# Tuning a helical minibinder, swap by swap

The target was the dihydrolipoyllysine-residue acyltransferase component of the branched-chain alpha-ketoacid dehydrogenase complex. The site was a patch of strands and loops, rich in acidic side chains.

Target sequence: MRGFDEDMAQQNEKTFHLPDLGEGLVEATVLEWLAGPGERVERNGPLVEVETTKSAAEIPSPHAGVVRRLHAEEGDVVEVGAPLVTFEVEAEEDGAGIVGTVPAGEPPRRRVRLTPPEDD

Starting sequence of the 67-residue minibinder: SYEYYKYLRLYYKFRILLRRRLRIIQAVARRGGANQRQELQQQYKTYRKIYRKVQKLQAKVYYYANN

Folding the sequences together gives this model.
């Protein structure tokens, strides 16, 4: 029974903002991005790991979609409420994307060669 | 090179995080309390994560210093 919600799945971008982390925490530092631009993520899938004065935390993706833009780099301090990542949420033209991507088992870590890393 | 300065900057940022985490661990250890053991375990887990990141960044800095 999928009727009504289909109309809302337009070719839109959604920007996810750093959520309230509780207990007076007003910022976090990005430790590691677990998904990068162009990469498809699933709802609740790995997105970013951050560090606060209390602990490190993994923040899962709130949406399924393709990462369009990261608004912070690793090592950056991000305030609660500040933009973190913009997604392209489910595109209407494909309906379900028809496996528009290979399974999300591999991050897009092709050899983007500014300089060769030591592993391939 | 661009990569050298990029990783050097990240290295220093993460060194600051590591030092801050160590101070947090020390404060939890001095404070005690009913949850001390659990808190220390979580803090050491976070510390090790940051420490490994610092080590990787240091290796990157060294690598790109020669190129």
């Amino acid at each position: 029974m999928r009727g009504f919600d289909e109309d809302m799945a337009q070719q839109n971008e959604k920007t996810f903002h750093l959520p309230d982390l509780g207990e007076g925490l007003v910022e976090a530092t990005v430790l590691e991005w677990l998904a990068g631009p162009g990469e498809r993520v699933e709802r609740n899938g790995p997105l970013v790991e951050v560090e606060t004065t209390k602990s490190a935390a993994e923040i899962p993706s709130p949406h399924a979609g393709v990462v369009r833009r990261l608004h912070a780099e690793e090592g950056d301090v991000v305030e609660v409420g500040a933009p973190l990542v913009t997604f392209e949420v489910e595109a209407e033209e494909d309906g379900a994307g028809i496996v528009g991507t290979v399974p999300a088992g591999e991050p897009p870590r092709r050899r983007v060669r500014l300089t060769p890393p030591e592993d391939d | 090179s661009y990569e050298y300065y990029k990783y050097l900057r990240l290295y220093y940022k993460f060194r600051i995080l590591l030092r801050r985490r160590l101070r947090i661990i020390q404060a939890v250890a001095r404070r005690g309390g009913a949850n001390q053991r659990q808190e220390l375990q979580q803090q050491y887990k976070t510390y090790r994560k940051i420490y490994r990141k610092v080590q990787k960044l240091q290796a990157k800095v060294y690598y790109y210093a020669n190129n």

The binder's first helix lay against target residues including Thr29, Leu31, Glu51 and Gly75, while its second reached Glu49 and Ala56. All structures and binding effects were computed, not measured. Each mutant was built on and compared with the best design so far, called the parent sequence, and every swap was in the binder.

## Mutant 1

Swapping Arg21 to Trp was expected to reduce affinity. This first-helix arginine had formed a salt bridge with target Glu51 and hydrogen bonds to the backbone of Thr52, Thr53 and Lys54. Bulky, neutral tryptophan probably could not replace that network, and the mutant had no reliable placement.

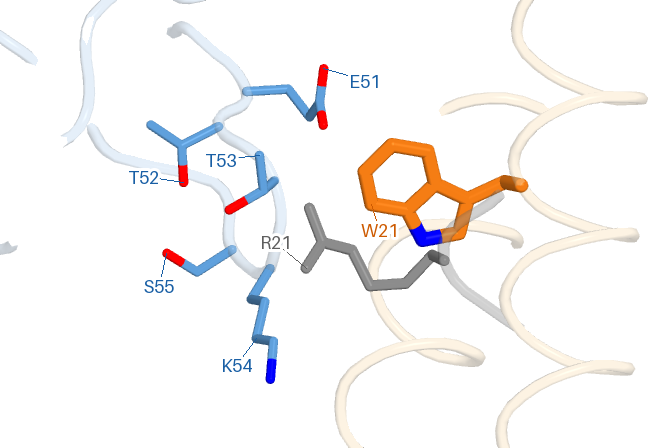
Arg21 to Trp, with the old side chain gray, the new one orange and target residues Glu51 through Ser55 blue. Each close-up shows one of several predicted models, with close polar atoms joined by dashes; the text follows the consensus of the predictions, so the two can differ.

## Mutant 2

Tyr2 to Trp with Lys60 to Arg was predicted to be harmless but no improvement, so neither was kept. The binder shifted, yet neither position held a lasting target contact before or after.

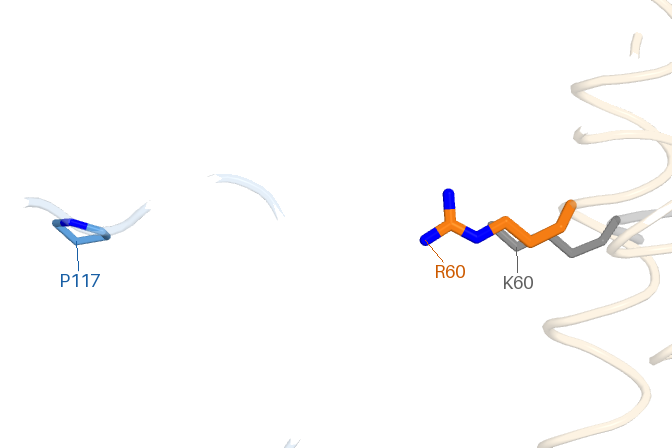
Lys60 to Arg, shown with target Pro117.

## Mutant 3

Tyr4 to Phe and Gln42 to Ile were together expected to enhance affinity, and both entered the parent sequence. Position 4 stayed out of contact, while Ile42, on the second helix, now grazed target Lys54 and Ser55. That light touch may have helped, but neither swap was tested alone.

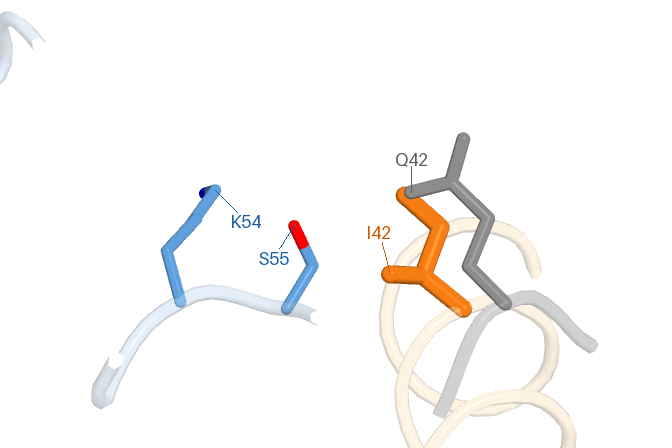
Gln42 to Ile beside target Lys54 and Ser55.

## Mutant 4

With Leu10 to Met, Phe14 to Arg and Arg21 to Glu, the design was expected to be a far weaker binder. Leu10 had brushed target Glu74, and Phe14 had rested on Leu31 and Gly75. No convincing complex emerged, plausibly because ring packing was lost and an acid replaced the partner of target Glu51.

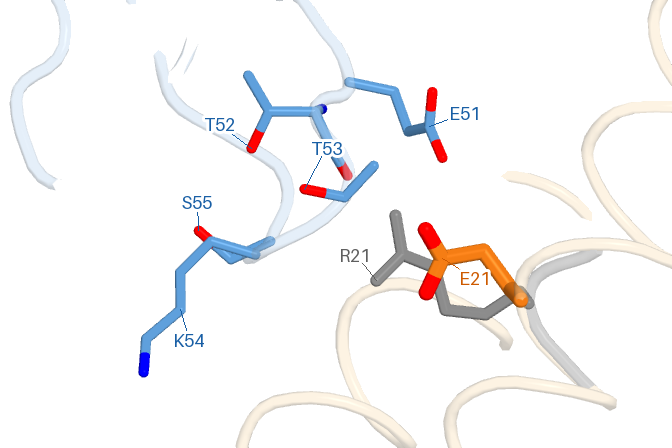
Arg21 to Glu, overlaid on the parent's pose near target Glu51 through Ser55.

## Mutant 5

Arg21 to Leu plus Ile42 to Met was predicted to be very harmful. Leucine could neither pair with target Glu51 nor hydrogen-bond to the neighbouring backbone. That likely mattered more than altering Ile42's glancing contact, though the mutant's placement was uncertain.

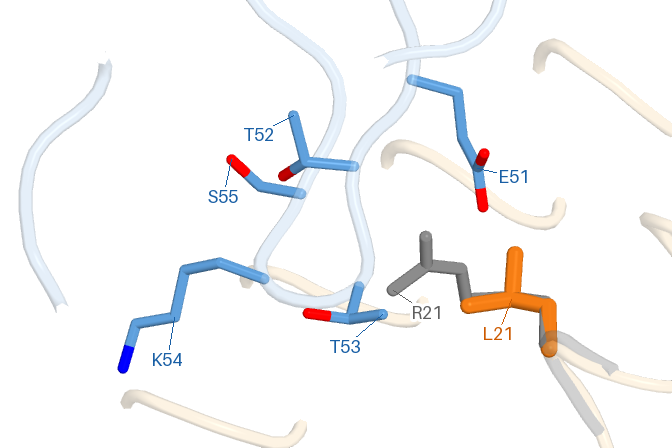
Arg21 to Leu, superimposed on the parent's pose beside target Glu51 through Ser55.

## Mutant 6

Changing Arg21 to Gly and Ile42 to Ala was expected to reduce affinity sharply. The swaps cut away side chains that had reached the target's Glu51 to Ser55 stretch, and no dependable pose remained. Glycine may also have loosened the first helix.

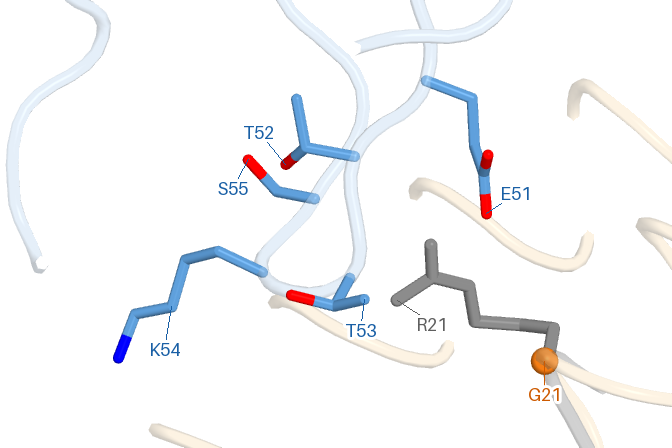
Arg21 to Gly, laid over the parent's pose with target Glu51 through Ser55.

## Mutant 7

The mutant carrying Arg20 to Gln and Glu39 to Ile was expected to be a much weaker binder. It could not be placed reliably, which the contacts did not explain: neither residue steadily touched the target in the parent, although Arg20 had paired with target Glu51 in the starting design.

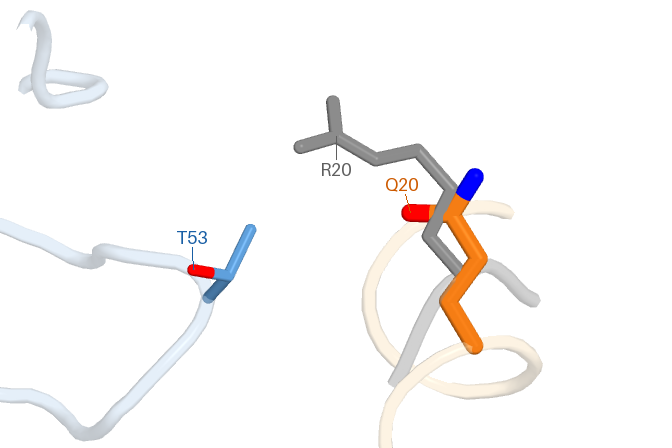
Arg20 to Gln, shown with target Thr53.

## Mutant 8

Phe14 to Trp with Thr46 to Gln was predicted to be severely harmful. Phe14 had sat against target Leu31 and Gly75, while Thr46 had lain against Ser55 and Ala56, hydrogen-bonding to the latter's backbone. Either larger replacement may have crowded a close fit, but there was no trustworthy pose to check.

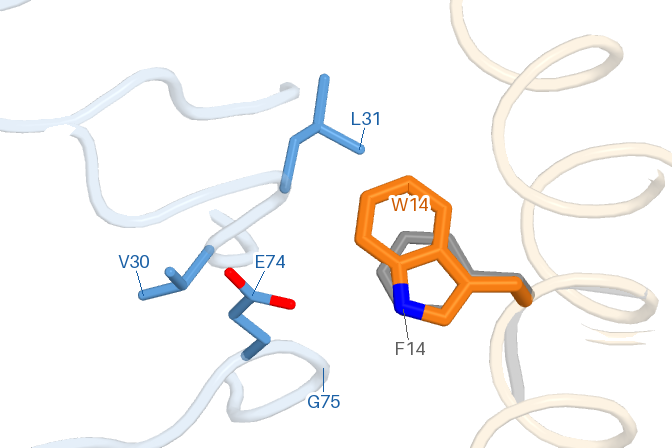
Phe14 to Trp, overlaid on the parent's pose near target Val30, Leu31, Glu74 and Gly75.

## Mutant 9

Combining Leu17 to Ile, Ile24 to Arg and Lys49 to Leu was expected to enhance affinity, and all three were carried forward. Ile17 kept leucine's contact with target Thr29 and added Gly75, while position 24 still skimmed Thr53. Binder position 49 traded a salt bridge with target Glu49 for faint contact with Glu49 and Ala56. Better packing at 17 may have outweighed that loss, but the effects were not separated.

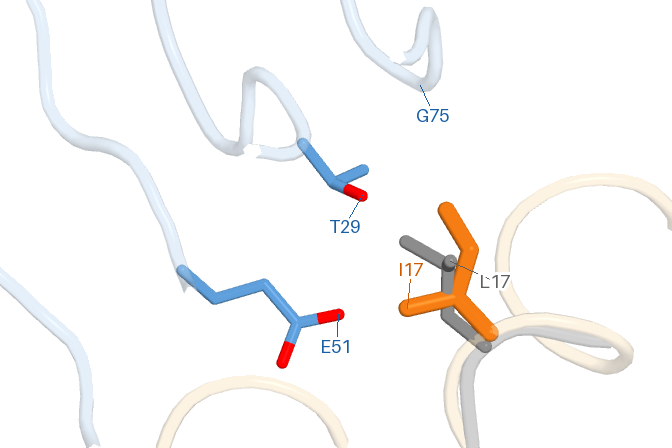
Leu17 to Ile near target Thr29, Glu51 and Gly75, with the old binder laid onto the new pose.

## Mutant 10

Shortening Gln43 to Asn was predicted to be helpful, and the swap joined the parent sequence. A hydrogen bond to the target's Thr53 backbone disappeared, but binder Arg21 and Ile50 gained packing against target Glu51, as did Thr46 against Ala56. The shorter side chain perhaps let the helices settle closer.

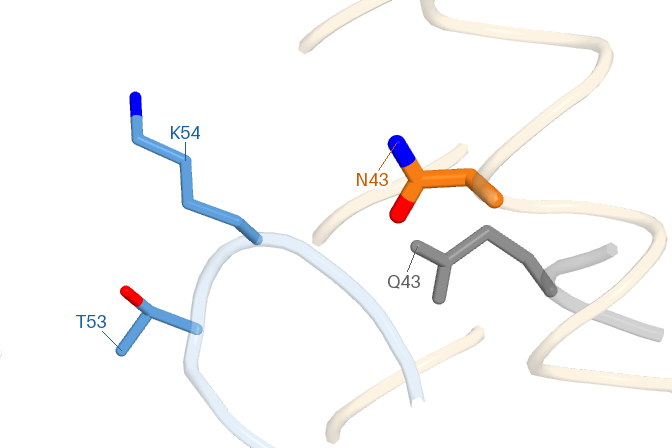
Gln43 to Asn beside target Thr53 and Lys54.

## Mutant 11

After Lys56 to Arg and Leu57 to Phe, the design was expected to be a stronger binder and became the parent sequence. Neither position had held a steady contact; now Arg56 formed a salt bridge with target Glu32 and Phe57 grazed Glu74. Binder Lys53 gave up its bonds to Glu74 and the Leu31 backbone to pair with Glu32 and lean on Leu31, while binder Leu10 settled against Glu74. Recruiting Glu32 offered a plausible explanation, though neither swap was isolated.

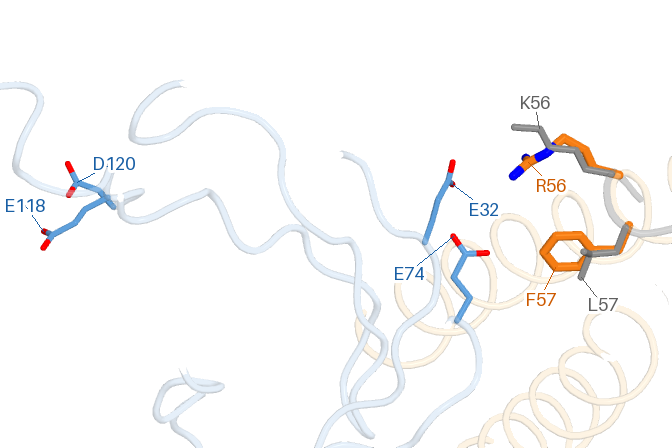
Lys56 to Arg and Leu57 to Phe, with target Glu32, Glu74, Glu118 and Asp120.

## Mutant 12

Arg9 to Val, Leu10 to Tyr and Arg20 to Ala were jointly expected to reduce affinity greatly. In this parent, Arg9 paired with target Glu73, Leu10 lay against Glu74, and Arg20 bonded to Thr29 and Glu51. Losing positive charge opposite those acids may explain why no clear pose was found.

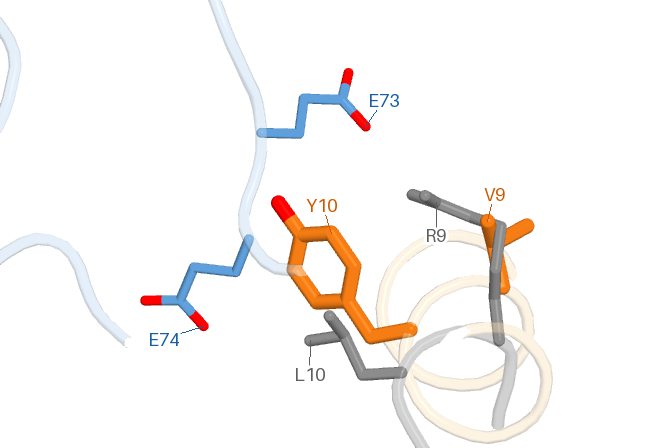
Leu10 to Tyr and Arg9 to Val beside target Glu73 and Glu74.

## Mutant 13

Arg24 to Asn with Ile42 to Val was expected to leave affinity about unchanged, and the parent sequence stayed. Asn24 lost arginine's packing against target Thr53 but preserved the hydrogen bond to its backbone. Valine met target Ser55 as isoleucine had, so smaller side chains apparently sufficed.

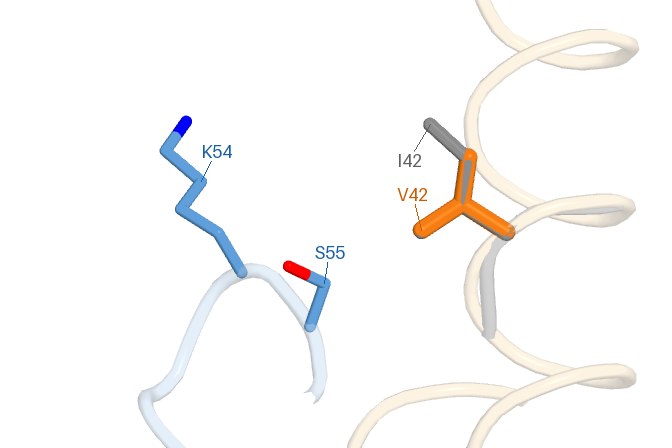
Ile42 to Val near target Lys54 and Ser55, with the old binder laid onto the new pose.

## Mutant 14

The trio of Lys13 to Tyr, Arg20 to Lys and Lys53 to Arg was predicted to be highly harmful. Lys13 had bonded to the target's Glu74 backbone, lain across Gly75 and formed a salt bridge with Asp76, which tyrosine could not do. The other swaps kept their charge but may have misfitted Arg20's place at Thr29 and Glu51, or Lys53's at Glu32 and Glu49. The pose was too uncertain to tell.

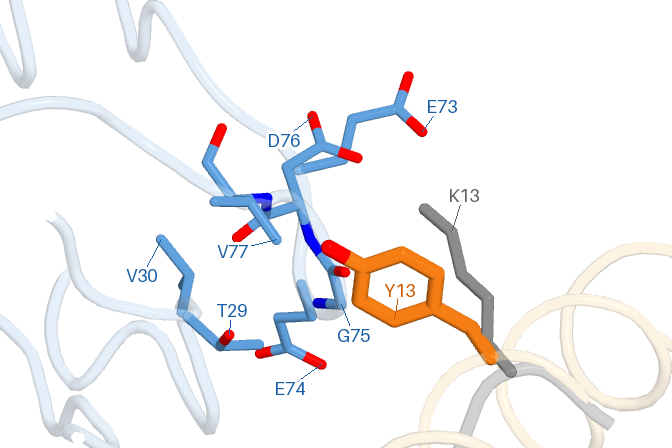
Lys13 to Tyr, overlaid on the parent's pose near target Glu74, Gly75 and Asp76.

## Mutant 15

On its own, Leu49 to Gln was expected to reduce affinity steeply. Packing against target Glu49 gave way to a hydrogen bond, while binder Lys53 lost its salt bridge to that glutamate and bonded to the Leu31 backbone. Glutamine may have competed with Lys53 for the same acid.

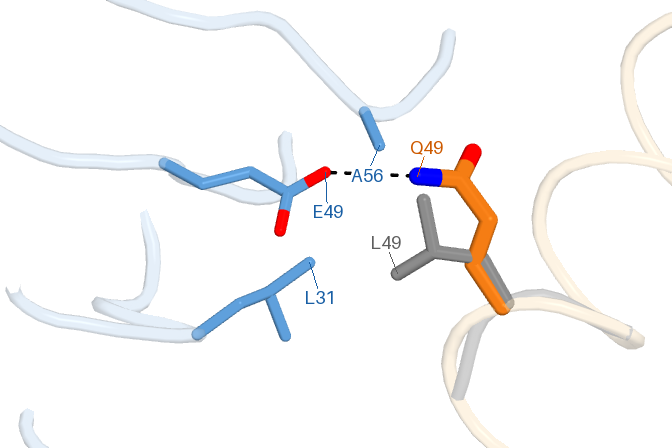
Binder Leu49 to Gln among target Leu31, Glu49 and Ala56.

## Mutant 16

The Thr46 to Ile mutant was expected to be a weaker binder. Isoleucine still touched target Ser55 and added Glu51, but lacked a hydroxyl for the Ala56 backbone. Binder Ile17 gained contact with Gly75, whereas Ile42 and Ile50 lost their packing, suggesting that threonine helped seat the second helix.

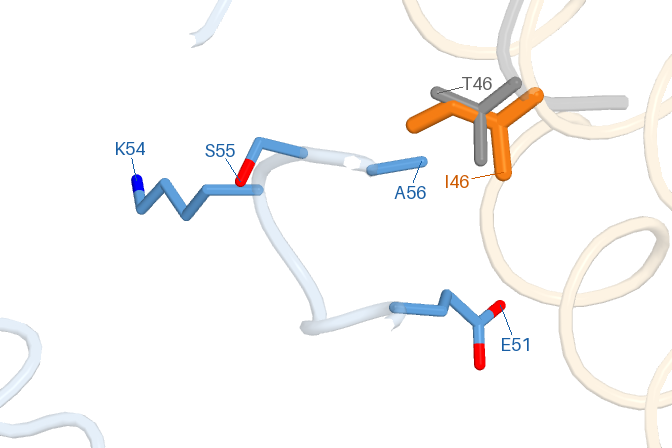
Thr46 to Ile with target Glu51, Lys54, Ser55 and Ala56.

## Mutant 17

Pairing Arg21 to Gln with Phe57 to Ser was predicted to be very harmful. Phe57 had only brushed target Glu74, so the likelier cause was losing Arg21's hold on Glu51 and the backbone of Thr52 and Thr53. The mutant's position on the target remained unresolved.

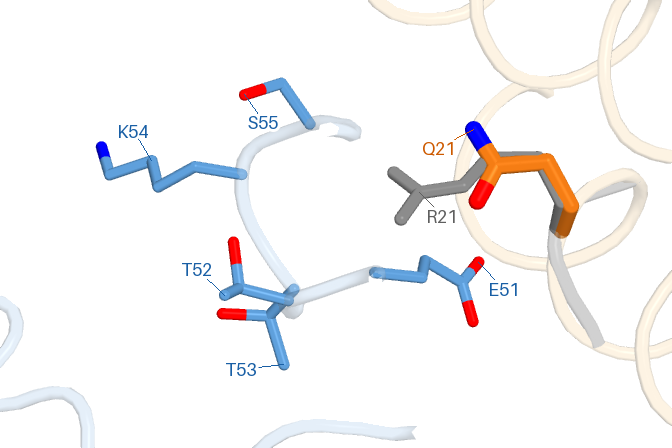
Arg21 to Gln, superimposed on the parent's pose beside target Glu51 through Ser55.

## What this target wants

The best design was mutant 11, expected to be a far stronger binder than the start and modelled with a confident interface. It carried Phe4, Ile17, Arg24, Ile42, Asn43, Leu49, Arg56 and Phe57.

Final sequence: SYEFYKYLRLYYKFRIILRRRLRRIQAVARRGGANQRQELQINYKTYRLIYRKVQRFQAKVYYYANN

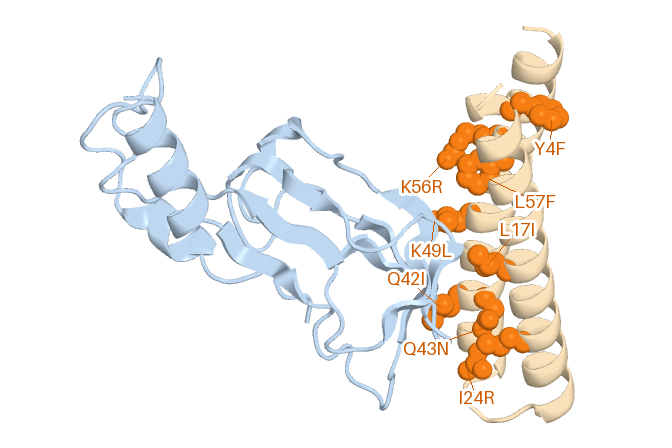
The final complex, with the target pale blue, the binder pale orange and side chains that differ from the start as orange spheres.

The predictions favored positive side chains facing the target's acids: Arg9 at Glu73, Lys13 at Asp76, Arg20 and Arg21 at Glu51, Lys53 at Glu32 and Glu49, and Arg56 at Glu32. Arg21, which also held the target's backbone, had the best support, since every mutant lacking it fared worse.

Among those charges, the favored design placed nonpolar side chains at binder positions 10, 14, 17, 49 and 50, and a small hydrogen-bonding threonine at 46. Positions 24 and 42 tolerated smaller residues, and 43 did better with asparagine than glutamine. The predictions argued against replacing Arg21, putting glutamine at 49 or isoleucine at 46, and, on evidence from combined swaps only, stripping charge from 9, 13 or 20 or enlarging Phe14.